Target, shikimate kinase from Mycetocola reblochoni: MPRPLAVLIGPMGVGKTRLGKRVAKRLGVPFTDTDKVVVAAHGPITDIFAEHGEDWFRGVESETVLAALEGDGIVSLGGGAVLHPATRAALAGHTVVFLTSPAEAVLARIDLGKRPLLRDDPGAWERIFREREPVYRALASHTVDTSGRPMEHVVDTIVALVAPARDTTTKTATAEPAAEEAP

Starting binder, a 71-residue minibinder: MEENLTPEERRAAKLRRLRDFMFDIFFWLLEYFDDPDDDYGGDDDDGYEEEADKQIEKLIRLLRRAEAAMA

A model of the two together, with the target as the first chain:
Amino acid sequence: MPRPLAVLIGPMGVGKTRLGKRVAKRLGVPFTDTDKVVVAAHGPITDIFAEHGEDWFRGVESETVLAALEGDGIVSLGGGAVLHPATRAALAGHTVVFLTSPAEAVLARIDLGKRPLLRDDPGAWERIFREREPVYRALASHTVDTSGRPMEHVVDTIVALVAPARDTTTKTATAEPAAEEAP
Amino acid sequence: MEENLTPEERRAAKLRRLRDFMFDIFFWLLEYFDDPDDDYGGDDDDGYEEEADKQIEKLIRLLRRAEAAMA
Repeated sequence: MPRPLAVLIGPMGVGKTRLGKRVAKRLGVPFTDTDKVVVAAHGPITDIFAEHGEDWFRGVESETVLAALEGDGIVSLGGGAVLHPATRAALAGHTVVFLTSPAEAVLARIDLGKRPLLRDDPGAWERIFREREPVYRALASHTVDTSGRPMEHVVDTIVALVAPARDTTTKTATAEPAAEEAP
Repeated sequence: MEENLTPEERRAAKLRRLRDFMFDIFFWLLEYFDDPDDDYGGDDDDGYEEEADKQIEKLIRLLRRAEAAMA
């Protein structure tokens, strides 16, 4: 039965979709962004929230994730998808890559002058991340920091971690990986 | 032992969950529309930023409305 080569999890703003697309392209497999699947089926997320509320969205999100996990390729999950117990249970046995970044790297890319919601609550990203980090780490097969490096270096790292076994000795030591597991 | 929240504490917790969910959407919108390699666009797609701004403005209105209802 098909199953994804990898499932990308982690907070929003760390590049899951951009990295996932590139990793899938390098491996010649499909890429599924579960948030885009929800939007395609039900419309913009803000409309979903306005009409149906959070609990309905989280239910549809979980159903979408469970369906994507029966497919192949690379699958990315929304930042809050892992909070649903069915999603956490379904991830057991999958290759899960936790993509992370320091808050300062995420926020450095945002023009706060254009973003009054974040300007009024500049700690929101880090607060949400800190609440969820234990869940991400408990699910992760691998942890990859996406900051401080060219995107293609991060793509190389992820490909090396998740590629099907083919050559046992090549391409796994192109550069020292991010030291997210250093002492 | 069961946590025993007051009605005011329960409202505060619900508001915090709402704000966190709306920040999920906010950051998703920023990432979704900040992908220059997306094949969405035709030839004039400054519409990406304009659509993102419309969705973010709608999100702000929804949050303010929800906060007012819970105050």

The site was mostly helical, with hydrophobic patches around target I45 and F49 and target L117, L118 and I128, bordered by lysines and arginines. The binder covered it with two helices and an acidic connecting loop. All structures were computed, and every effect reported here comes from a model's assessment of the interface, not from measurement.

Each mutant was compared with the parent, meaning the best design up to that point. Residues belong to the binder unless labelled as the target's.

## Mutant 1

The complex with D24E and W28F was likely no tighter or looser than the parent's. In the first helix, E24 kept the salt bridges to target R58 and R132 and gained a hydrogen bond to the backbone of target G80, but came near the like-charged target E61. F28 preserved the tryptophan's packing without its hydrogen bond to target D35. Gains and losses may have cancelled, and the parent stayed.

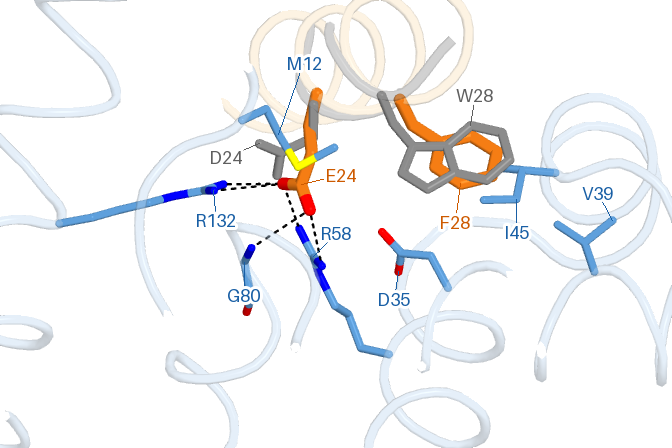
W28F and D24E near target M12, D35, V39, I45, R58 and R132, with old side chains gray, new ones orange and target residues blue. The close-ups each come from a single predicted structure, whose polar contacts are dashed; only those that persist from model to model count as bonds in the text.

## Mutant 2

For the D43L mutant, predicted affinity improved. Neither side chain at this loop position made steady contact with the target, so direct contacts don't explain the gain. Removing a charge may have altered the acidic loop, and elsewhere D34 picked up a salt bridge to target R18. This became the parent.

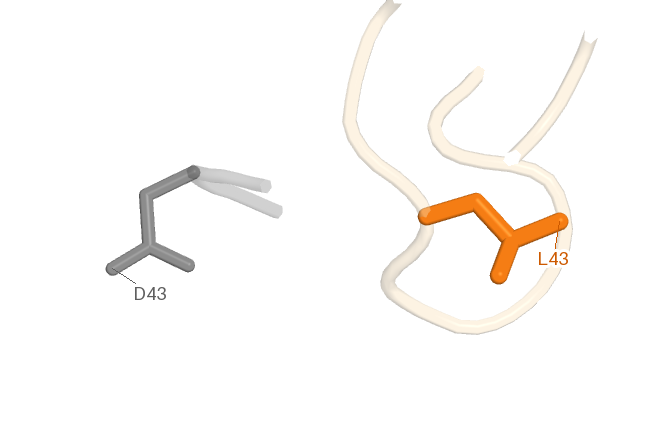
D43L, with the old binder laid onto the new pose and no target residue close enough to draw.

## Mutant 3

Against that parent, D38F, D53N and L62I lowered predicted affinity. Loop residue 38 traded a salt bridge to target K36 for packing. In the second helix, N53 made only a hydrogen bond to target R115 where aspartate had paired charges, and I62 kept target F49 but lost target A50. Any of these could have contributed, and none was kept.

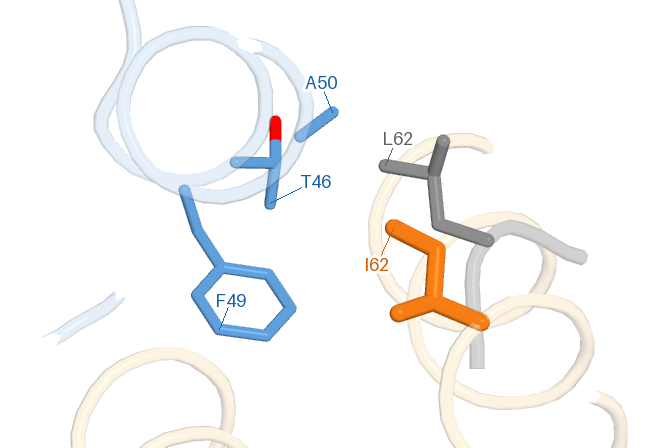
L62I beside target T46, F49 and A50.

## Mutant 4

After M22A and D35E, modelled binding improved. In the first helix, A22 packed against target F49, where methionine had made no steady contact in the parent. In the loop, D35 had paired with target K21 and K36, whereas the longer E35 paired with target R22, lay against target R18 and made a backbone hydrogen bond with target K21. Either swap could have helped, and both were carried forward.

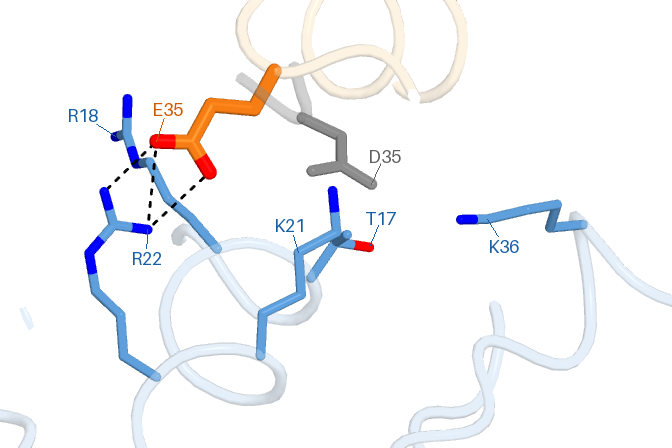
D35E among target T17, R18, K21, R22 and K36.

## Mutant 5

The complex with F26M, D38E and I60T was likely tighter than the parent's. M26 still met target R115 and L117 but gave up target L118, T60 kept target L117 but not target P116, and residue 38 had no steady contact either way. I56 and L63 gained packing on target R115 and L117, respectively, so perhaps the slimmer side chains let the second helix settle. All three joined the parent.

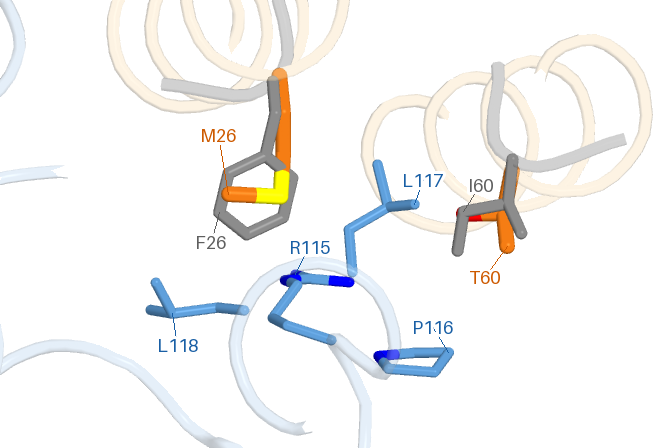
F26M and I60T beside target R115, P116, L117 and L118.

## Mutant 6

With E31Y, E49M and L63E, predicted affinity declined. Y31 rested against target G13 instead of hydrogen bonding to its backbone, and M49 lost the salt bridge to target K114. E63 placed a charge against target F49 and L117, a greasy surface usually better suited to leucine. Each was a plausible cost, and the set was dropped.

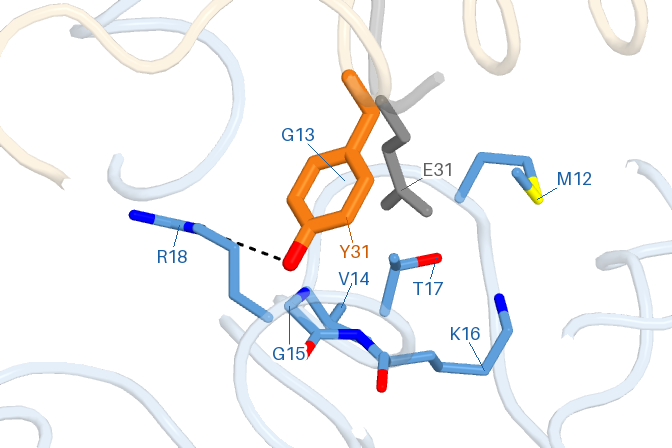
E31Y beside the target stretch from M12 to R18.

## Mutant 7

Relative to the parent, E49Y lowered predicted affinity. This second-helix glutamate had paired with target K114, while tyrosine found no steady partner. Since it was the only swap, the result suggested that the charge pair mattered, although two loop contacts also disappeared. E49 stayed.

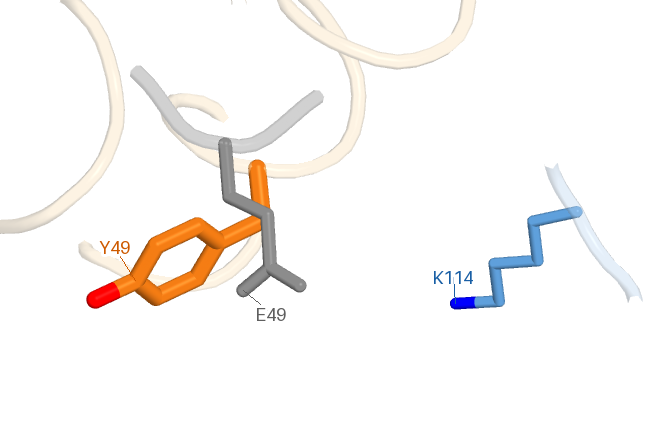
E49Y near target K114.

## Mutant 8

Predicted binding after F23I remained comparable. In the first helix, phenylalanine had touched target L117, L118, D121, A124 and I128, while isoleucine reached only the last. New packing by M26 on target L118 and F27 on target V106 may have compensated. The parent was unchanged.

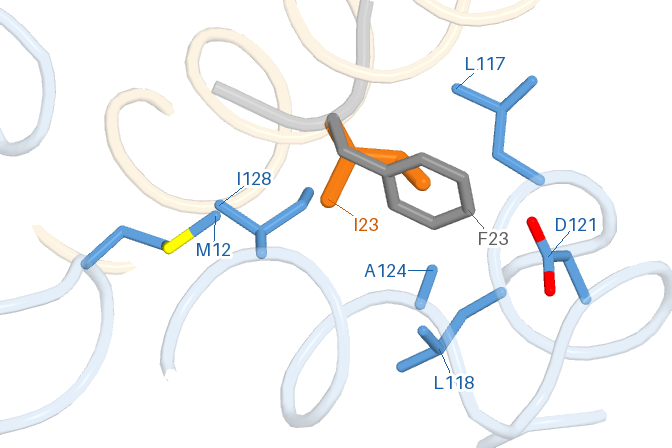
F23I near target L117, L118, D121, A124 and I128.

## Mutant 9

The I56S complex was likely looser than the parent's. Both side chains touched target R115 from the second helix, so no lost partner explained it. Serine offers less surface to an arginine's aliphatic stem and is a weaker helix former, either of which might have mattered. I56 was retained.

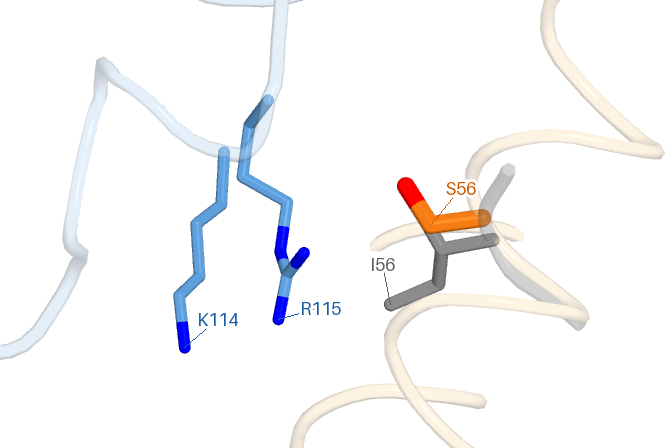
I56S beside target K114 and R115.

## Mutant 10

For the mutant with I25L, L30M and E49L, computed affinity declined. L25 met target I45 and F49 just as isoleucine had, and M30 packed on target I110 and R115, which leucine had only grazed. L49, however, lost the salt bridge to target K114. That was the likeliest cost given mutant 7, and all three were discarded.

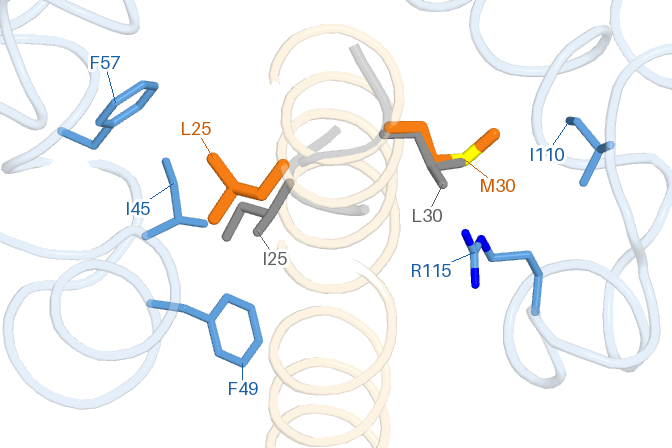
I25L and L30M with target I45, F49, F57, I110 and R115.

## Mutant 11

Compared with the parent, N4G, F23I and W28Y raised predicted affinity. Residue 4 had no steady target contact before or after. This time I23 reached target L117, L118, A124 and I128. Y28 packed on target D35, V39 and I45, giving up the tryptophan's hydrogen bond and its contacts with target M12 and K36, while F27 gained target G13 and V106. F23I alone had been neutral, so the gain probably involved another swap or the combination. This became the parent.

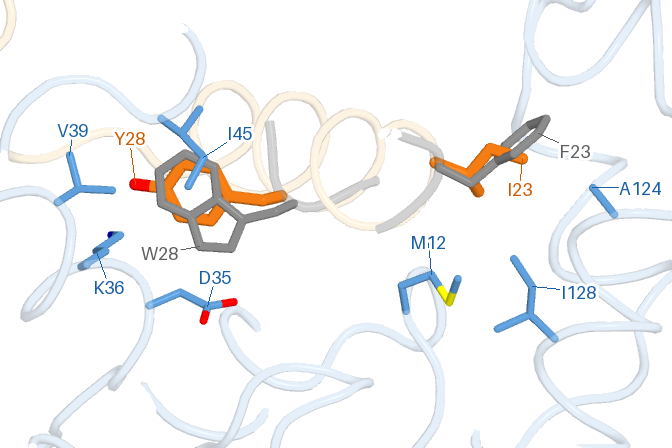
W28Y and F23I with target M12, D35, V39, I45, A124 and I128.

## Mutant 12

Modelled binding deteriorated after Y28H. Histidine restored a hydrogen bond to target D35 but lost the tyrosine's packing on target V39. Tryptophan, phenylalanine and tyrosine had all reached that valine, suggesting that hydrophobic coverage mattered more here than the hydrogen bond. Y28 stayed.

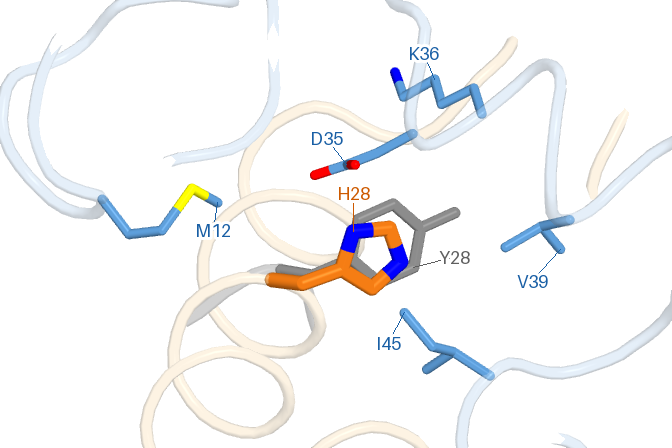
Y28H beside target D35, V39 and I45.

## Mutant 13

The complex with D34E and D53E was likely looser than the parent's. At the end of the first helix, E34 kept target R18 and added a salt bridge to target R109. E53 paired only with target R115, whereas aspartate had also held target K114. The shorter acid may have fitted that pair better, but the swaps weren't separated, and neither was kept.

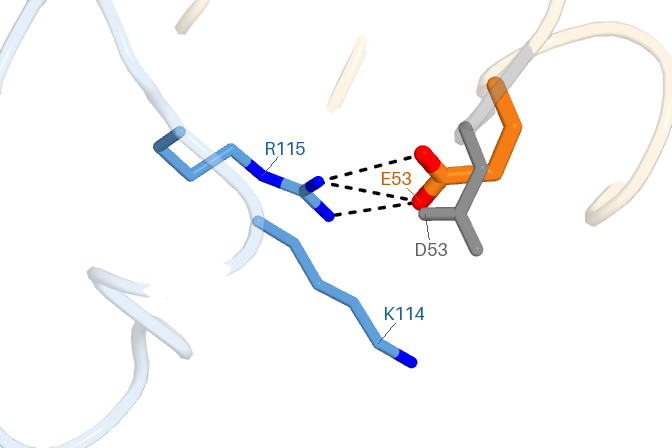
D53E beside target K114 and R115.

## Mutant 14

With L15A, Y28H and F33S, predicted affinity fell sharply. H28 again lost target V39. Positions 15 and 33 in the first helix had no steady target contact, yet the drop exceeded that of Y28H alone. Removing their hydrophobic bulk may have unsettled the binder's own fold, since E49, K58 and L62 in the other helix all lost contacts. The parent stood.

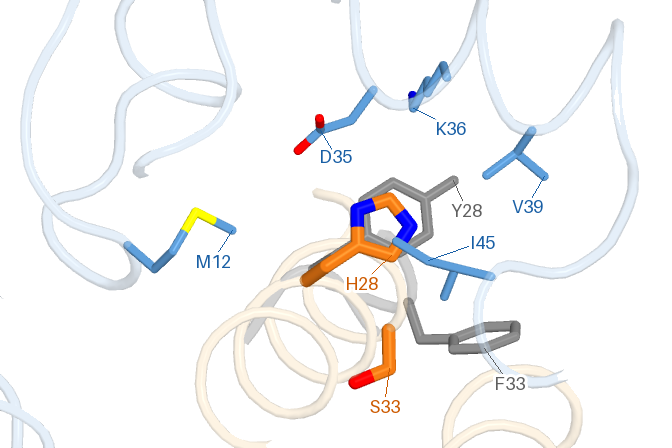
Y28H and F33S, with target D35, V39 and I45 among the residues drawn.

## Mutant 15

K58R and T60I kept predicted affinity at the parent's level. In the second helix, lysine had hydrogen bonded to target T46 and paired with target D47, while arginine only brushed the threonine. I60 packed on target P116 and L117, the latter of which T60 had scarcely reached. The effects may have offset each other, and neither swap was adopted.

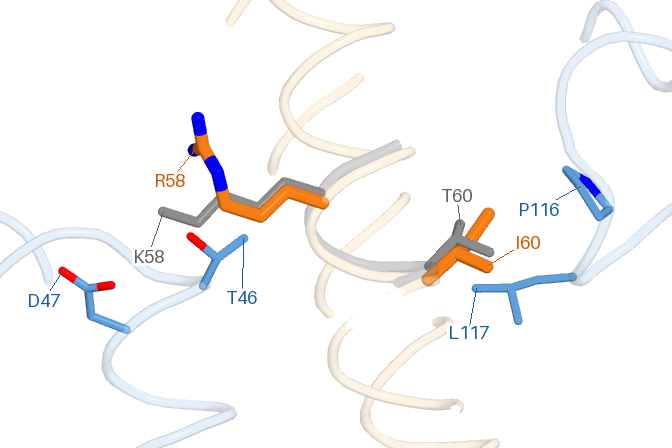
K58R and T60I with target T46, D47, P116 and L117.

## Mutant 16

After R16Q, Y28H and D34E, predicted binding deteriorated. Q16 made only glancing contact with target D121 and R127, where arginine had made no steady contact. H28 once more missed target V39, and E34 lost the salt bridge to target R18. Y28H alone could have accounted for the decline, so the other swaps were hard to judge. The parent stayed.

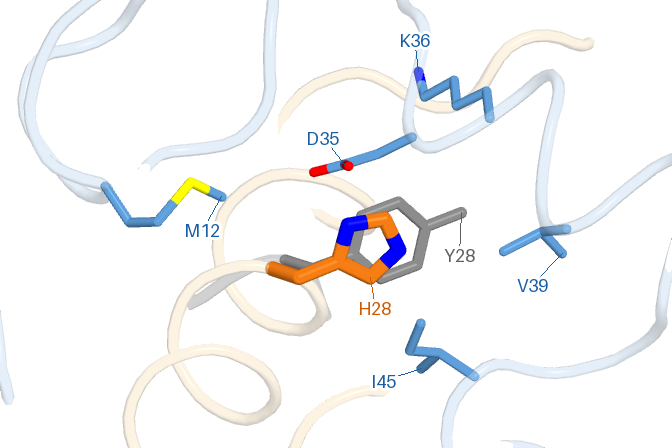
Y28H near target M12, D35, K36, V39 and I45.

## Mutant 17

The complex with L18F and L62V was likely looser than the parent's. F18 touched target F49, as leucine had. The shorter V62 kept target F49 and A50 but lost target T46, as did K58 one turn away. Reduced reach was a plausible cause, though crowding by F18 couldn't be excluded. Neither swap was kept.

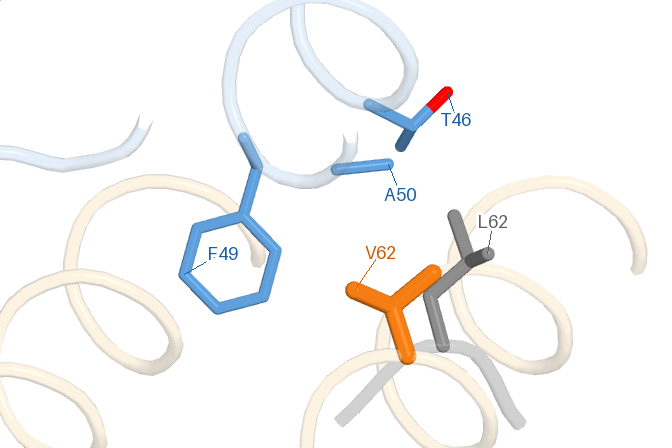
L62V beside target T46, F49 and A50.

## The resulting design

The best overall was mutant 11, predicted to bind far better than the start. It carried N4G, M22A, F23I, F26M, W28Y, D35E, D38E, D43L and I60T.

Its sequence: MEEGLTPEERRAAKLRRLRDFAIDIMFYLLEYFDEPDEDYGGLDDDGYEEEADKQIEKLTRLLRRAEAAMA

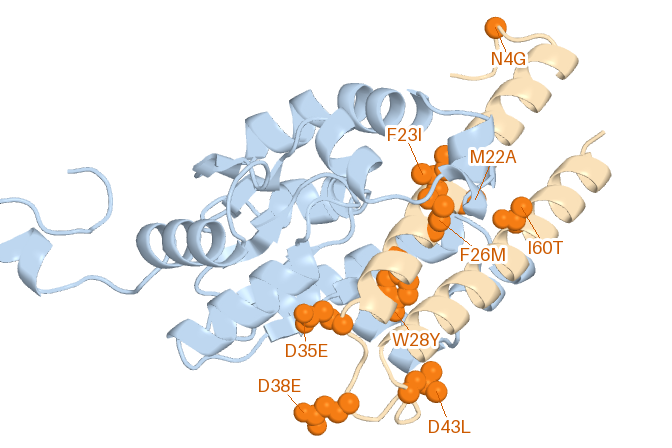
The final complex, with the target pale blue, the binder pale orange and side chains that differ from the start as orange spheres.

The predictions favored a hydrophobic face spanning both patches. L18, F21, A22, I25, L59, L62 and L63 surrounded target F49, while I23, M26 and F27 covered the area around target L118. Position 28 did best with an aromatic ring large enough to reach target V39, and position 56 preferred isoleucine to serine against target R115.

Around that face, the favored designs put acids opposite the target's basic residues: D20 at target R127, D24 at target R58 and R132, D34 and E35 along target R18 to R22, and E49 and D53 at target K114 and R115.

The clearest things to avoid, by these predictions, were histidine at 28, serine at 56 and losing the acid at 49. Replacing D53 or L62, or shrinking L15 and F33, also looked unfavorable, though those swaps were only tested alongside others.